# Designing a minibinder for a PTS nitrogen regulatory IIA component

The target is the nitrogen regulatory IIA component of the PTS system from Propionispira.

Target sequence: MDISSILDKKNIILAMQSKEKSDAFFELAQCFKENNIITDVKGYVEDVLKREAEFSTGIGYGIAIPHAKSKYVKTTAIAVGKLAHNIVYDSIDNEPVRILFMIAVPENGNDAHLKILNKLARKFMDENFRKNILAAENEDFMFEALRIF

Starting binder: MEETEEEYEERLFDEVFEKVYPILKEMFGDKASEDKLVFLTILVIMQGIPYGIENLDREVVERLVKEIESR

Co-folded model of the target and the binder:
Amino acid sequence: MDISSILDKKNIILAMQSKEKSDAFFELAQCFKENNIITDVKGYVEDVLKREAEFSTGIGYGIAIPHAKSKYVKTTAIAVGKLAHNIVYDSIDNEPVRILFMIAVPENGNDAHLKILNKLARKFMDENFRKNILAAENEDFMFEALRIF
Amino acid sequence: MEETEEEYEERLFDEVFEKVYPILKEMFGDKASEDKLVFLTILVIMQGIPYGIENLDREVVERLVKEIESR
Repeated sequence: MDISSILDKKNIILAMQSKEKSDAFFELAQCFKENNIITDVKGYVEDVLKREAEFSTGIGYGIAIPHAKSKYVKTTAIAVGKLAHNIVYDSIDNEPVRILFMIAVPENGNDAHLKILNKLARKFMDENFRKNILAAENEDFMFEALRIF
Repeated sequence: MEETEEEYEERLFDEVFEKVYPILKEMFGDKASEDKLVFLTILVIMQGIPYGIENLDREVVERLVKEIESR
């Protein structure tokens, strides 16, 4: 599964004003709602928070990958948010999160989200890739950085 | 047979993933969903970067998993 096939520029936010984890999930979920990816913002965010409570999706380097299978998701998609303010996320390296890759997955979906997680992690190993996405100043640059992967 | 640095890193990640994932599957058996196993494998690999991820062996993997779960 290609990241560019499930990412829409409309689901990229470069200056998220959220100051805590749950607000950030709501902000990104609103993008999914407006782009007809999910049917219910509150229900979807509750599913993501439930998954997040099992163990944090903060993978380090300022990056987190909140995700959940949810009955409120129509189709697999990614939303990307850069935070205007770093938030406390309980990331594995104890650093604040600056960027979120939220993955929406239908409840009866196949294992496609596992391939997405794997592909993202593979790219996050690359220091230059991490540097580019953290430095992206507009949605076009962010989309192009993610599209070539 | 020359790879770019980027191609090498992607191949190395895939090779290490296939090495680590079975160890976690053994540790958790049916107690962990596929999502948990995949995500923990990723976390272990990301935590292994300072060691060089090619150096992750069973002992190091088991230690990192216990550290992750103790949080």

All structures and binding effects here, however plausible, are computed predictions rather than measurements.

## Step 1: Positions 14 and 42

Problem: The starting binder is the first incumbent, or best design so far. It receives lysine in place of Asp14 (helix 1), which forms a salt bridge with target Arg122, and leucine in place of Ile42 (helix 2), which rests on target Leu117 and Ala121. Is the variant predicted to bind worse?

Solution: Yes, so the incumbent stays. Leu42 keeps both partners, but Lys14 finds no lasting contact. Trading an attraction to arginine for a like charge probably contributes.

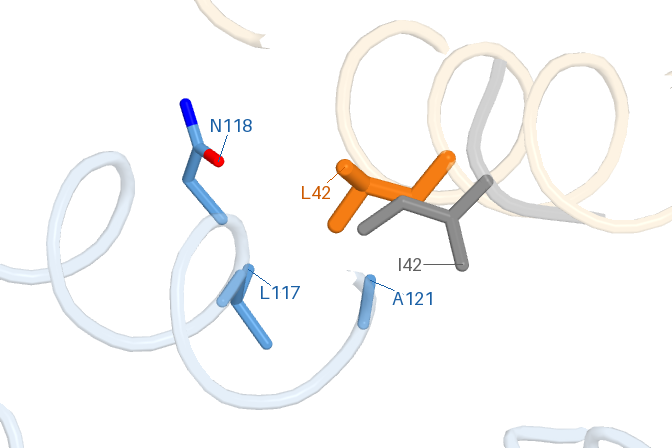
Leucine in place of Ile42 near Leu117 and Ala121, with the old side chain gray, the new one orange and target residues blue. In every panel, a dashed line is a polar contact in that particular model; the text counts only contacts that most of the models share.

## Step 2: Positions 35 and 42

Problem: Helix 2 takes glutamate in place of Asp35, which bonds to target Arg51 and His67, and again leucine in place of Ile42. Should we worry about binding?

Solution: Yes, it is predicted to worsen. Glu35 preserves both bonds, and Leu42 adds target Asn118. As in step 1, binder Phe39 loses target Leu117, so leucine's different branching may disturb nearby packing.

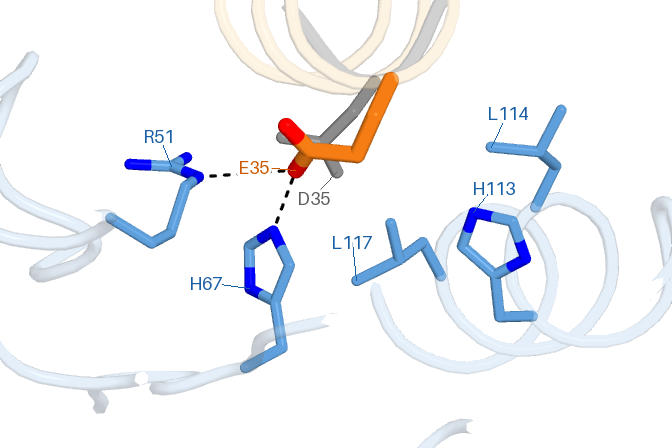
Glutamate in place of Asp35, near target Arg51 and His67.

## Step 3: Positions 34 and 38

Problem: Helix 2 takes isoleucine in place of Glu34, which grazes target Leu114, and arginine in place of Val38, which sits against that leucine. Does this outperform the incumbent?

Solution: No, it is predicted to underperform. Ile34 has no stable partner, while Arg38 still meets Leu114. Binder Asp35 loses its bonds to target Arg51 and His67, perhaps disturbed by the new positive charge nearby.

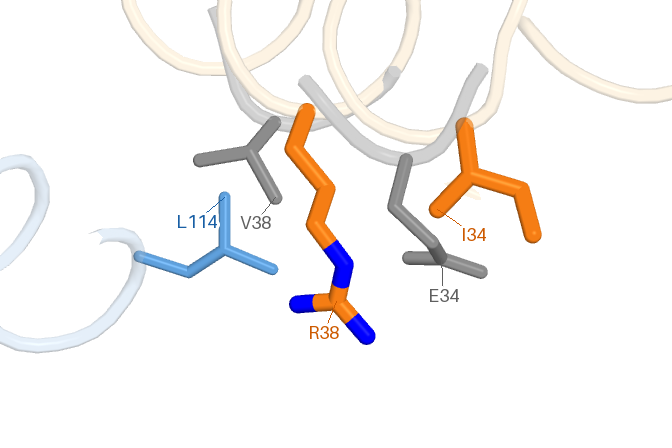
Isoleucine in place of Glu34 and arginine in place of Val38, beside target Leu114.

## Step 4: Positions 36 and 38

Problem: Helix 2 takes arginine in place of Lys36, which lies against target Phe55, and isoleucine in place of Val38, beside target Leu114. How does affinity compare with the incumbent's?

Solution: Predicted affinity falls short. Ile38 retains Leu114, but Arg36 only brushes Phe55, and binder Phe39 loses target Leu117. The larger side chains may fit less well, though neither is tested alone.

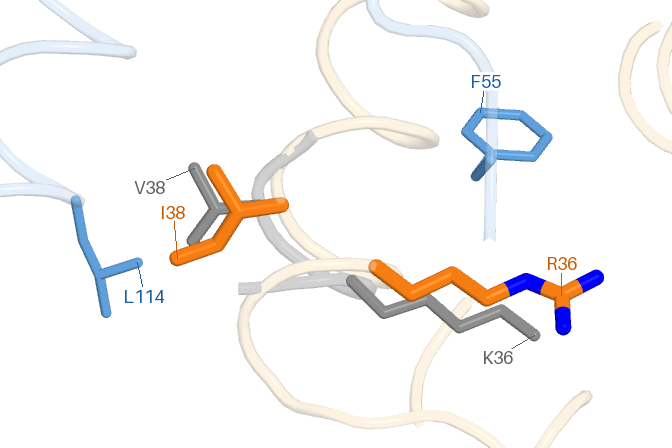
Arginine in place of Lys36 and isoleucine in place of Val38, with target Phe55 and Leu114.

## Step 5: Positions 43 and 46

Problem: Helix 2 takes lysine in place of Leu43, which touches target Phe55 and Ile59, and phenylalanine in place of Met46, which touches target Tyr61 and Phe124. Is this variant worse at binding?

Solution: No, it is predicted to be better, and both swaps enter the incumbent. Lys43 lies along target Phe55 and Ile92 and hydrogen-bonds to the Ser56 backbone. Phe46 keeps methionine's partners and adds target Ile59, Ala121 and Met125. The ring probably fills this hydrophobic patch more fully, while lysine supplies a greasy stem with a polar tip.

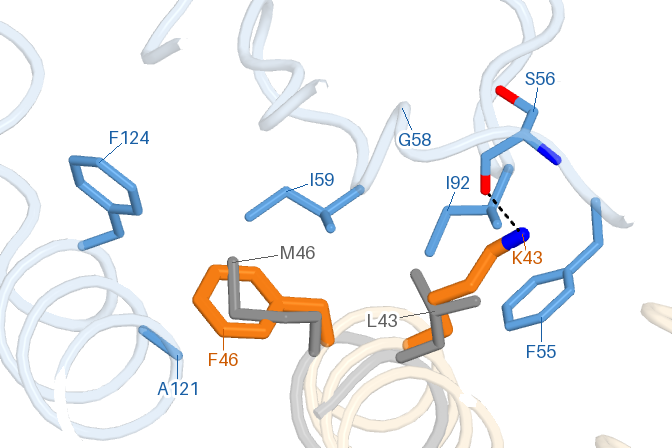
Lysine in place of Leu43 and phenylalanine in place of Met46, among target Phe55, Ser56, Ile59 and Phe124.

## Step 6: Positions 43, 46 and 49

Problem: Helix 2 takes asparagine in place of Lys43 and methionine in place of Phe46, replacing the residues just described. It also takes leucine in place of Ile49, which contacts target Tyr61 and Met125. Might this damage binding?

Solution: Yes, binding is expected to weaken. Leu49 keeps both partners, but Asn43 loses the bond to target Ser56 and merely skims its surroundings, while Met46 gives up target Ile59 and Ala121. Sparser packing is the likely cost.

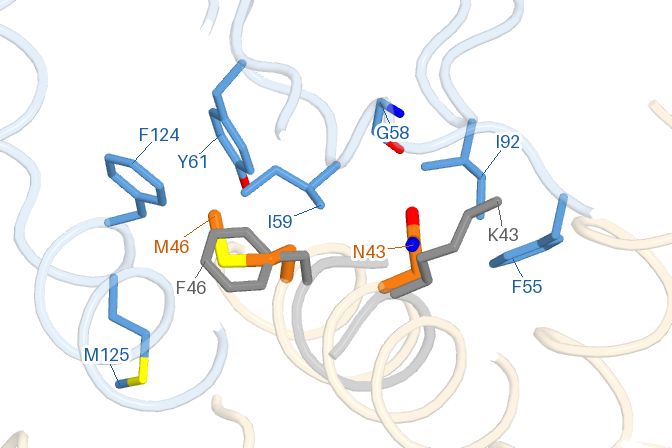
Asparagine in place of Lys43 and methionine in place of Phe46, near target Phe55, Ile59 and Tyr61.

## Step 7: Positions 14 and 34

Problem: The binder takes lysine in place of Asp14, the partner of target Arg122, and aspartate in place of Glu34, at the fringe of target Leu114. Does it beat the incumbent?

Solution: No, it underperforms in the prediction. Lys14 forfeits the salt bridge, and Asp34 sits near target Asp111. Both swaps bring like charges together, which plausibly explains the decline.

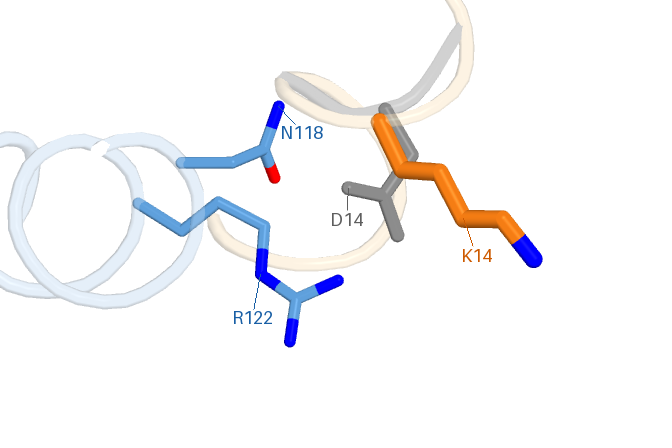
Lysine in place of Asp14, near target Asn118 and Arg122.

## Step 8: Positions 6 and 13

Problem: Helix 1 takes aspartate in place of Glu6, which pairs with target Lys123, and histidine in place of Phe13, which covers target Ala121, Arg122 and Met125. How does the variant's affinity compare?

Solution: It is predicted to fall below the incumbent's. His13 keeps those contacts and hydrogen-bonds to target Asn118. The shorter Asp6 loses its salt bridge yet remains near negative target Asp126. That loss, or the smaller, more polar ring, may outweigh the new bond.

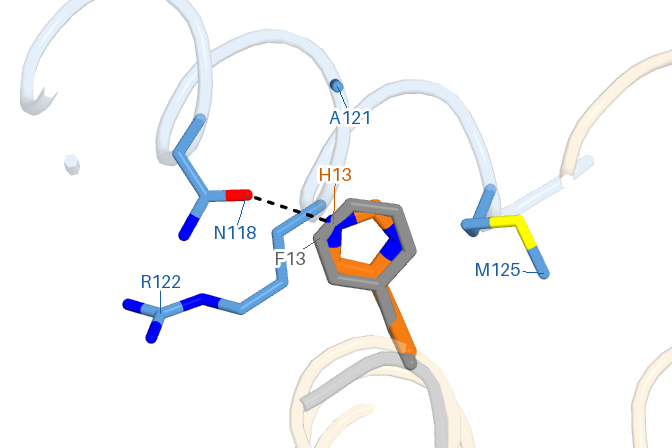
Histidine in place of Phe13, with target Asn118, Ala121, Arg122 and Met125.

## Step 9: Positions 36 and 39

Problem: Helix 2 takes leucine in place of Lys36, beside target Phe55, and leucine in place of Phe39, which nestles among target Phe55, Thr57, Ile59, Ile65, His67 and Leu117. Is binding worse?

Solution: No, it is predicted to be about equal, and the incumbent stays. Leu36 scarcely reaches Phe55, and Leu39 retains only Phe55, Thr57 and Ile65. Binder Val38 picks up Leu117, perhaps compensating. The pocket apparently does not require a ring.

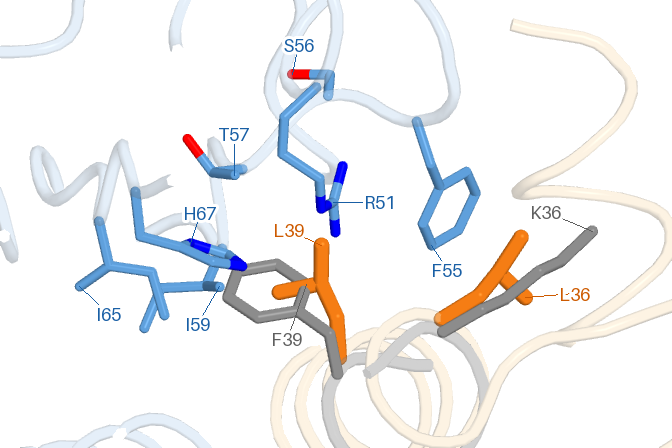
Leucine in place of both Lys36 and Phe39, near target Phe55, Thr57 and Ile65.

## Step 10: Positions 13, 39 and 43

Problem: The binder takes tryptophan in place of Phe13, over target Met125; tyrosine in place of Phe39, in the pocket by target Thr57; and arginine in place of Lys43, which bonds to target Ser56. Is there cause for concern?

Solution: Yes, predicted binding worsens. Trp13 gains a hydrogen bond to target Asn118, and Tyr39 gains one to the Thr57 backbone while losing target Leu117. Arg43 keeps only target Ile92. The new bonds apparently cannot offset the lost contacts or added bulk.

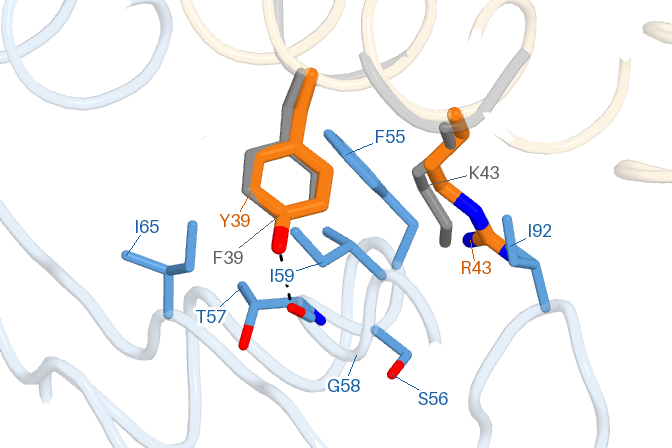
Tyrosine in place of Phe39 and arginine in place of Lys43, around target Phe55, Thr57 and Ile92.

## Step 11: Positions 9 and 43

Problem: The binder takes arginine in place of Glu9 (helix 1), which lies near the like charge of target Asp126, and phenylalanine in place of Lys43, between target Phe55 and Ile92. Does this outperform the incumbent?

Solution: No, it is expected to bind less well, although Arg9 forms a salt bridge with Asp126. Phe43 packs broadly but cannot bond to target Ser56. Binder Ile42 loses target Leu117 and binder Ile49 loses target Tyr61, suggesting that the rigid ring shifts helix 2.

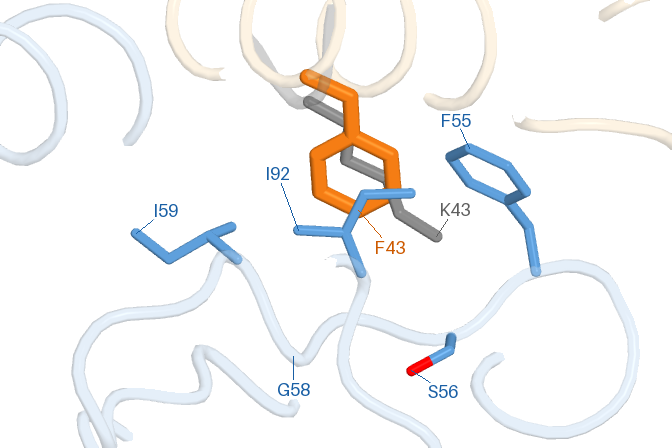
Phenylalanine in place of Lys43, among target Phe55, Gly58, Ile59 and Ile92.

## Step 12: Positions 14, 39 and 43

Problem: The binder takes leucine in place of Asp14, which pairs with target Arg122; leucine in place of Phe39, by target Ile59 and Leu117; and serine in place of Lys43, by target Phe55, Ser56 and Ile92. Where does its affinity stand?

Solution: It falls far short of the incumbent's in the prediction. Leu14 makes no lasting contact, Leu39 loses Ile59 and Leu117, and Ser43 touches only Ile92. Since Leu39 is tolerated in step 9, the other swaps are the stronger suspects.

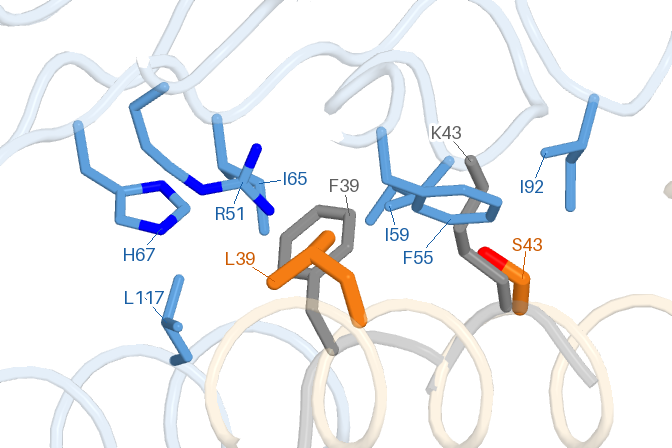
Leucine in place of Phe39 and serine in place of Lys43, near target Phe55, Ile65 and Ile92.

## Step 13: Positions 35 and 42

Problem: Helix 2 takes arginine in place of Asp35, which bonds to target Arg51 and His67, and valine in place of Ile42, against target Leu117 and Ala121. Is this variant a worse binder?

Solution: No, it is modelled as roughly equivalent, so the incumbent remains. Arg35 faces Arg51's like charge but keeps the His67 bond and bridges to target Glu54. Val42 trades Leu117 for target Ile59. With both charges available on the target here, gains and losses may cancel.

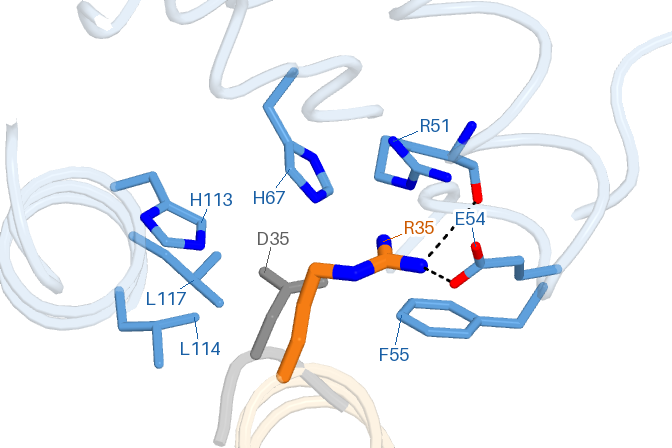
Arginine in place of Asp35, with target Arg51, Glu54 and His67.

## Step 14: Positions 9, 41 and 49

Problem: The binder takes leucine in place of Glu9, near target Asp126; serine in place of Thr41 (helix 2), which has no regular target partner; and leucine in place of Ile49, on target Tyr61 and Met125. Should we fear for binding?

Solution: No, it is predicted to improve, and all three swaps join the incumbent. Leu9 rests on Met125 and Asp126, binder Leu12 now reaches Met125, and binder Phe13 and Phe17 meet target Asn118. Ser41 and Leu49 show unchanged contacts. Replacing repulsion with packing at position 9 is a plausible cause, though it is not isolated.

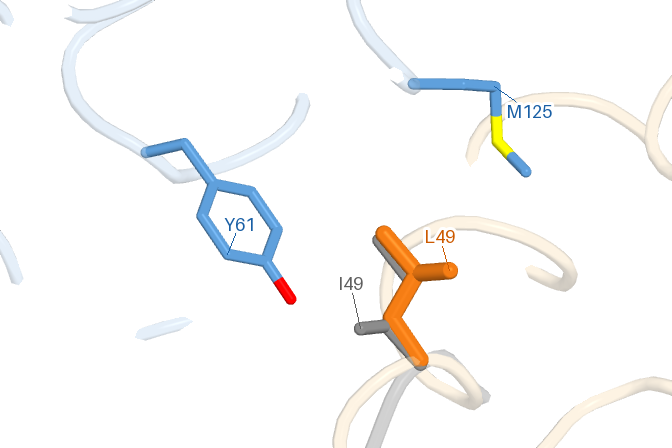
Leucine in place of Ile49, beside target Tyr61 and Met125.

## Step 15: Positions 39 and 43

Problem: Helix 2 takes methionine in place of Phe39, in the pocket lined by target Ile59 and Ile65, and methionine in place of Lys43, which bonds to target Ser56. Does the variant outperform the incumbent?

Solution: No, they are predicted to perform alike, and neither swap is kept. Met39 loses both isoleucines. Met43 gives up the hydrogen bond but lies along target Phe55, Thr57, Ile59 and Ile92. Its long, flexible chain may make up the difference through packing.

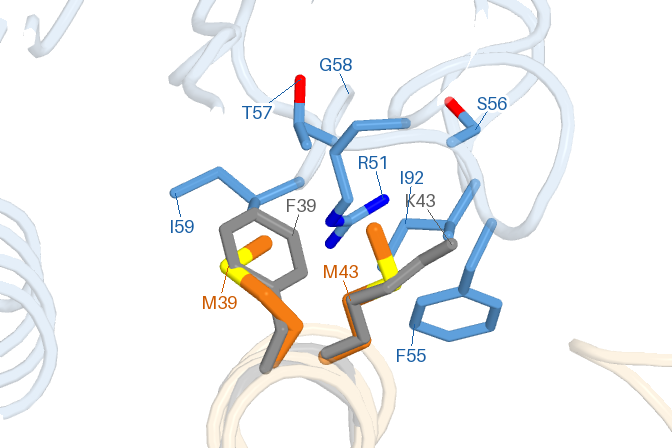
Methionine in place of both Phe39 and Lys43, near target Phe55, Thr57, Ile59 and Ile92.

## Step 16: Positions 36 and 49

Problem: Helix 2 takes glutamate in place of Lys36, against target Phe55, and arginine in place of Leu49, against target Tyr61 and Met125. How does affinity compare with the incumbent's?

Solution: Predicted affinity is far lower. Glu36 leaves Phe55 and lies near target Glu54. Arg49 hydrogen-bonds to Tyr61 and the Met125 backbone but approaches target Arg130. Helix 1 also sheds the contacts that binder Leu12, Phe13 and Phe17 gain in step 14. Repulsion at both sites probably contributes.

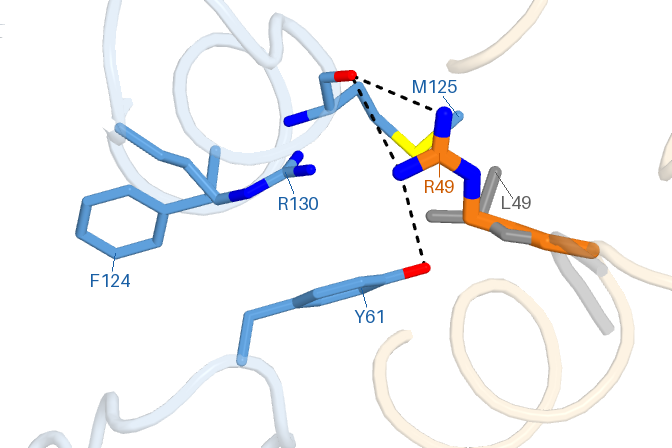
Arginine in place of Leu49, with target Tyr61, Met125 and Arg130.

## Step 17: Positions 13 and 39

Problem: The binder takes tyrosine in place of Phe13, which covers target Asn118, Ala121, Arg122 and Met125, and methionine in place of Phe39, in the pocket by target Phe55. Is this variant worse at binding?

Solution: No, it is predicted to be better and becomes the incumbent. Tyr13 keeps its packing and hydrogen-bonds to Asn118. Met39 touches target Phe55, Thr57, His67 and Leu117, while binder Val38 gains Leu117 and binder Ile42 gains target Ile59. Histidine and tryptophan at position 13 also bond to Asn118 in losing variants, so preserving the ring's shape may matter too. Neither swap can be credited alone.

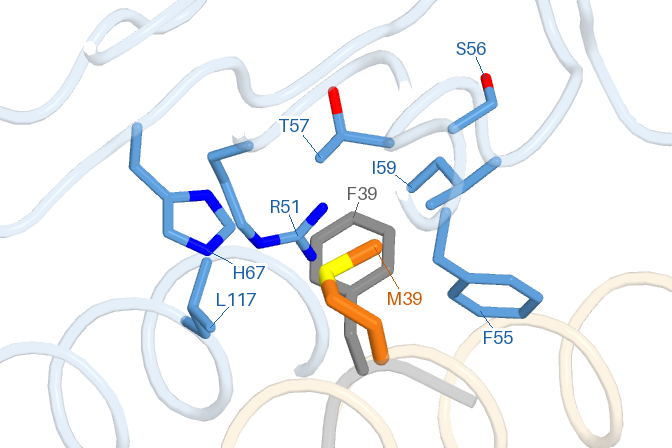
Methionine in place of Phe39, among target Phe55, Thr57, His67 and Leu117.

## What this target wants

The best design carries Leu9, Tyr13, Met39, Ser41, Lys43, Phe46 and Leu49. It is predicted to bind far better than the start, with a confidently modelled interface.

Final binder: MEETEEEYLERLYDEVFEKVYPILKEMFGDKASEDKLVMLSIKVIFQGLPYGIENLDREVVERLVKEIESR

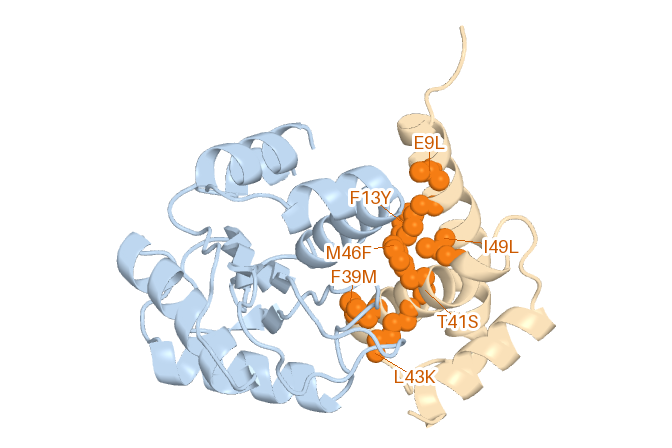
The final complex, with the target pale blue, the binder pale orange and the changed side chains as orange spheres.

Because swaps come in groups, preferences at single positions are inferences. On binder helix 2, the predictions favor a hydrophobic core: phenylalanine at 46 against target Tyr61 and Phe124, isoleucine or valine at 42, valine at 38 and leucine or isoleucine at 49. Position 39 accepts methionine, phenylalanine or leucine. Position 43 suits a long, unbranched chain, either lysine bonding to the target's Ser56 backbone or methionine.

On helix 1, they favor leucine at 9 and tyrosine at 13, around target Met125 and Asn118. The binder's Glu6 and Asp14 are best kept for their salt bridges to target Lys123 and Arg122, while position 35 seems to tolerate either charge.

The predictions discourage short polar or bulky side chains at 43, leucine at 42, arginine at 38 or 49, and glutamate at 36. They also weigh against gaining a hydrogen bond or salt bridge at the expense of the packing around it.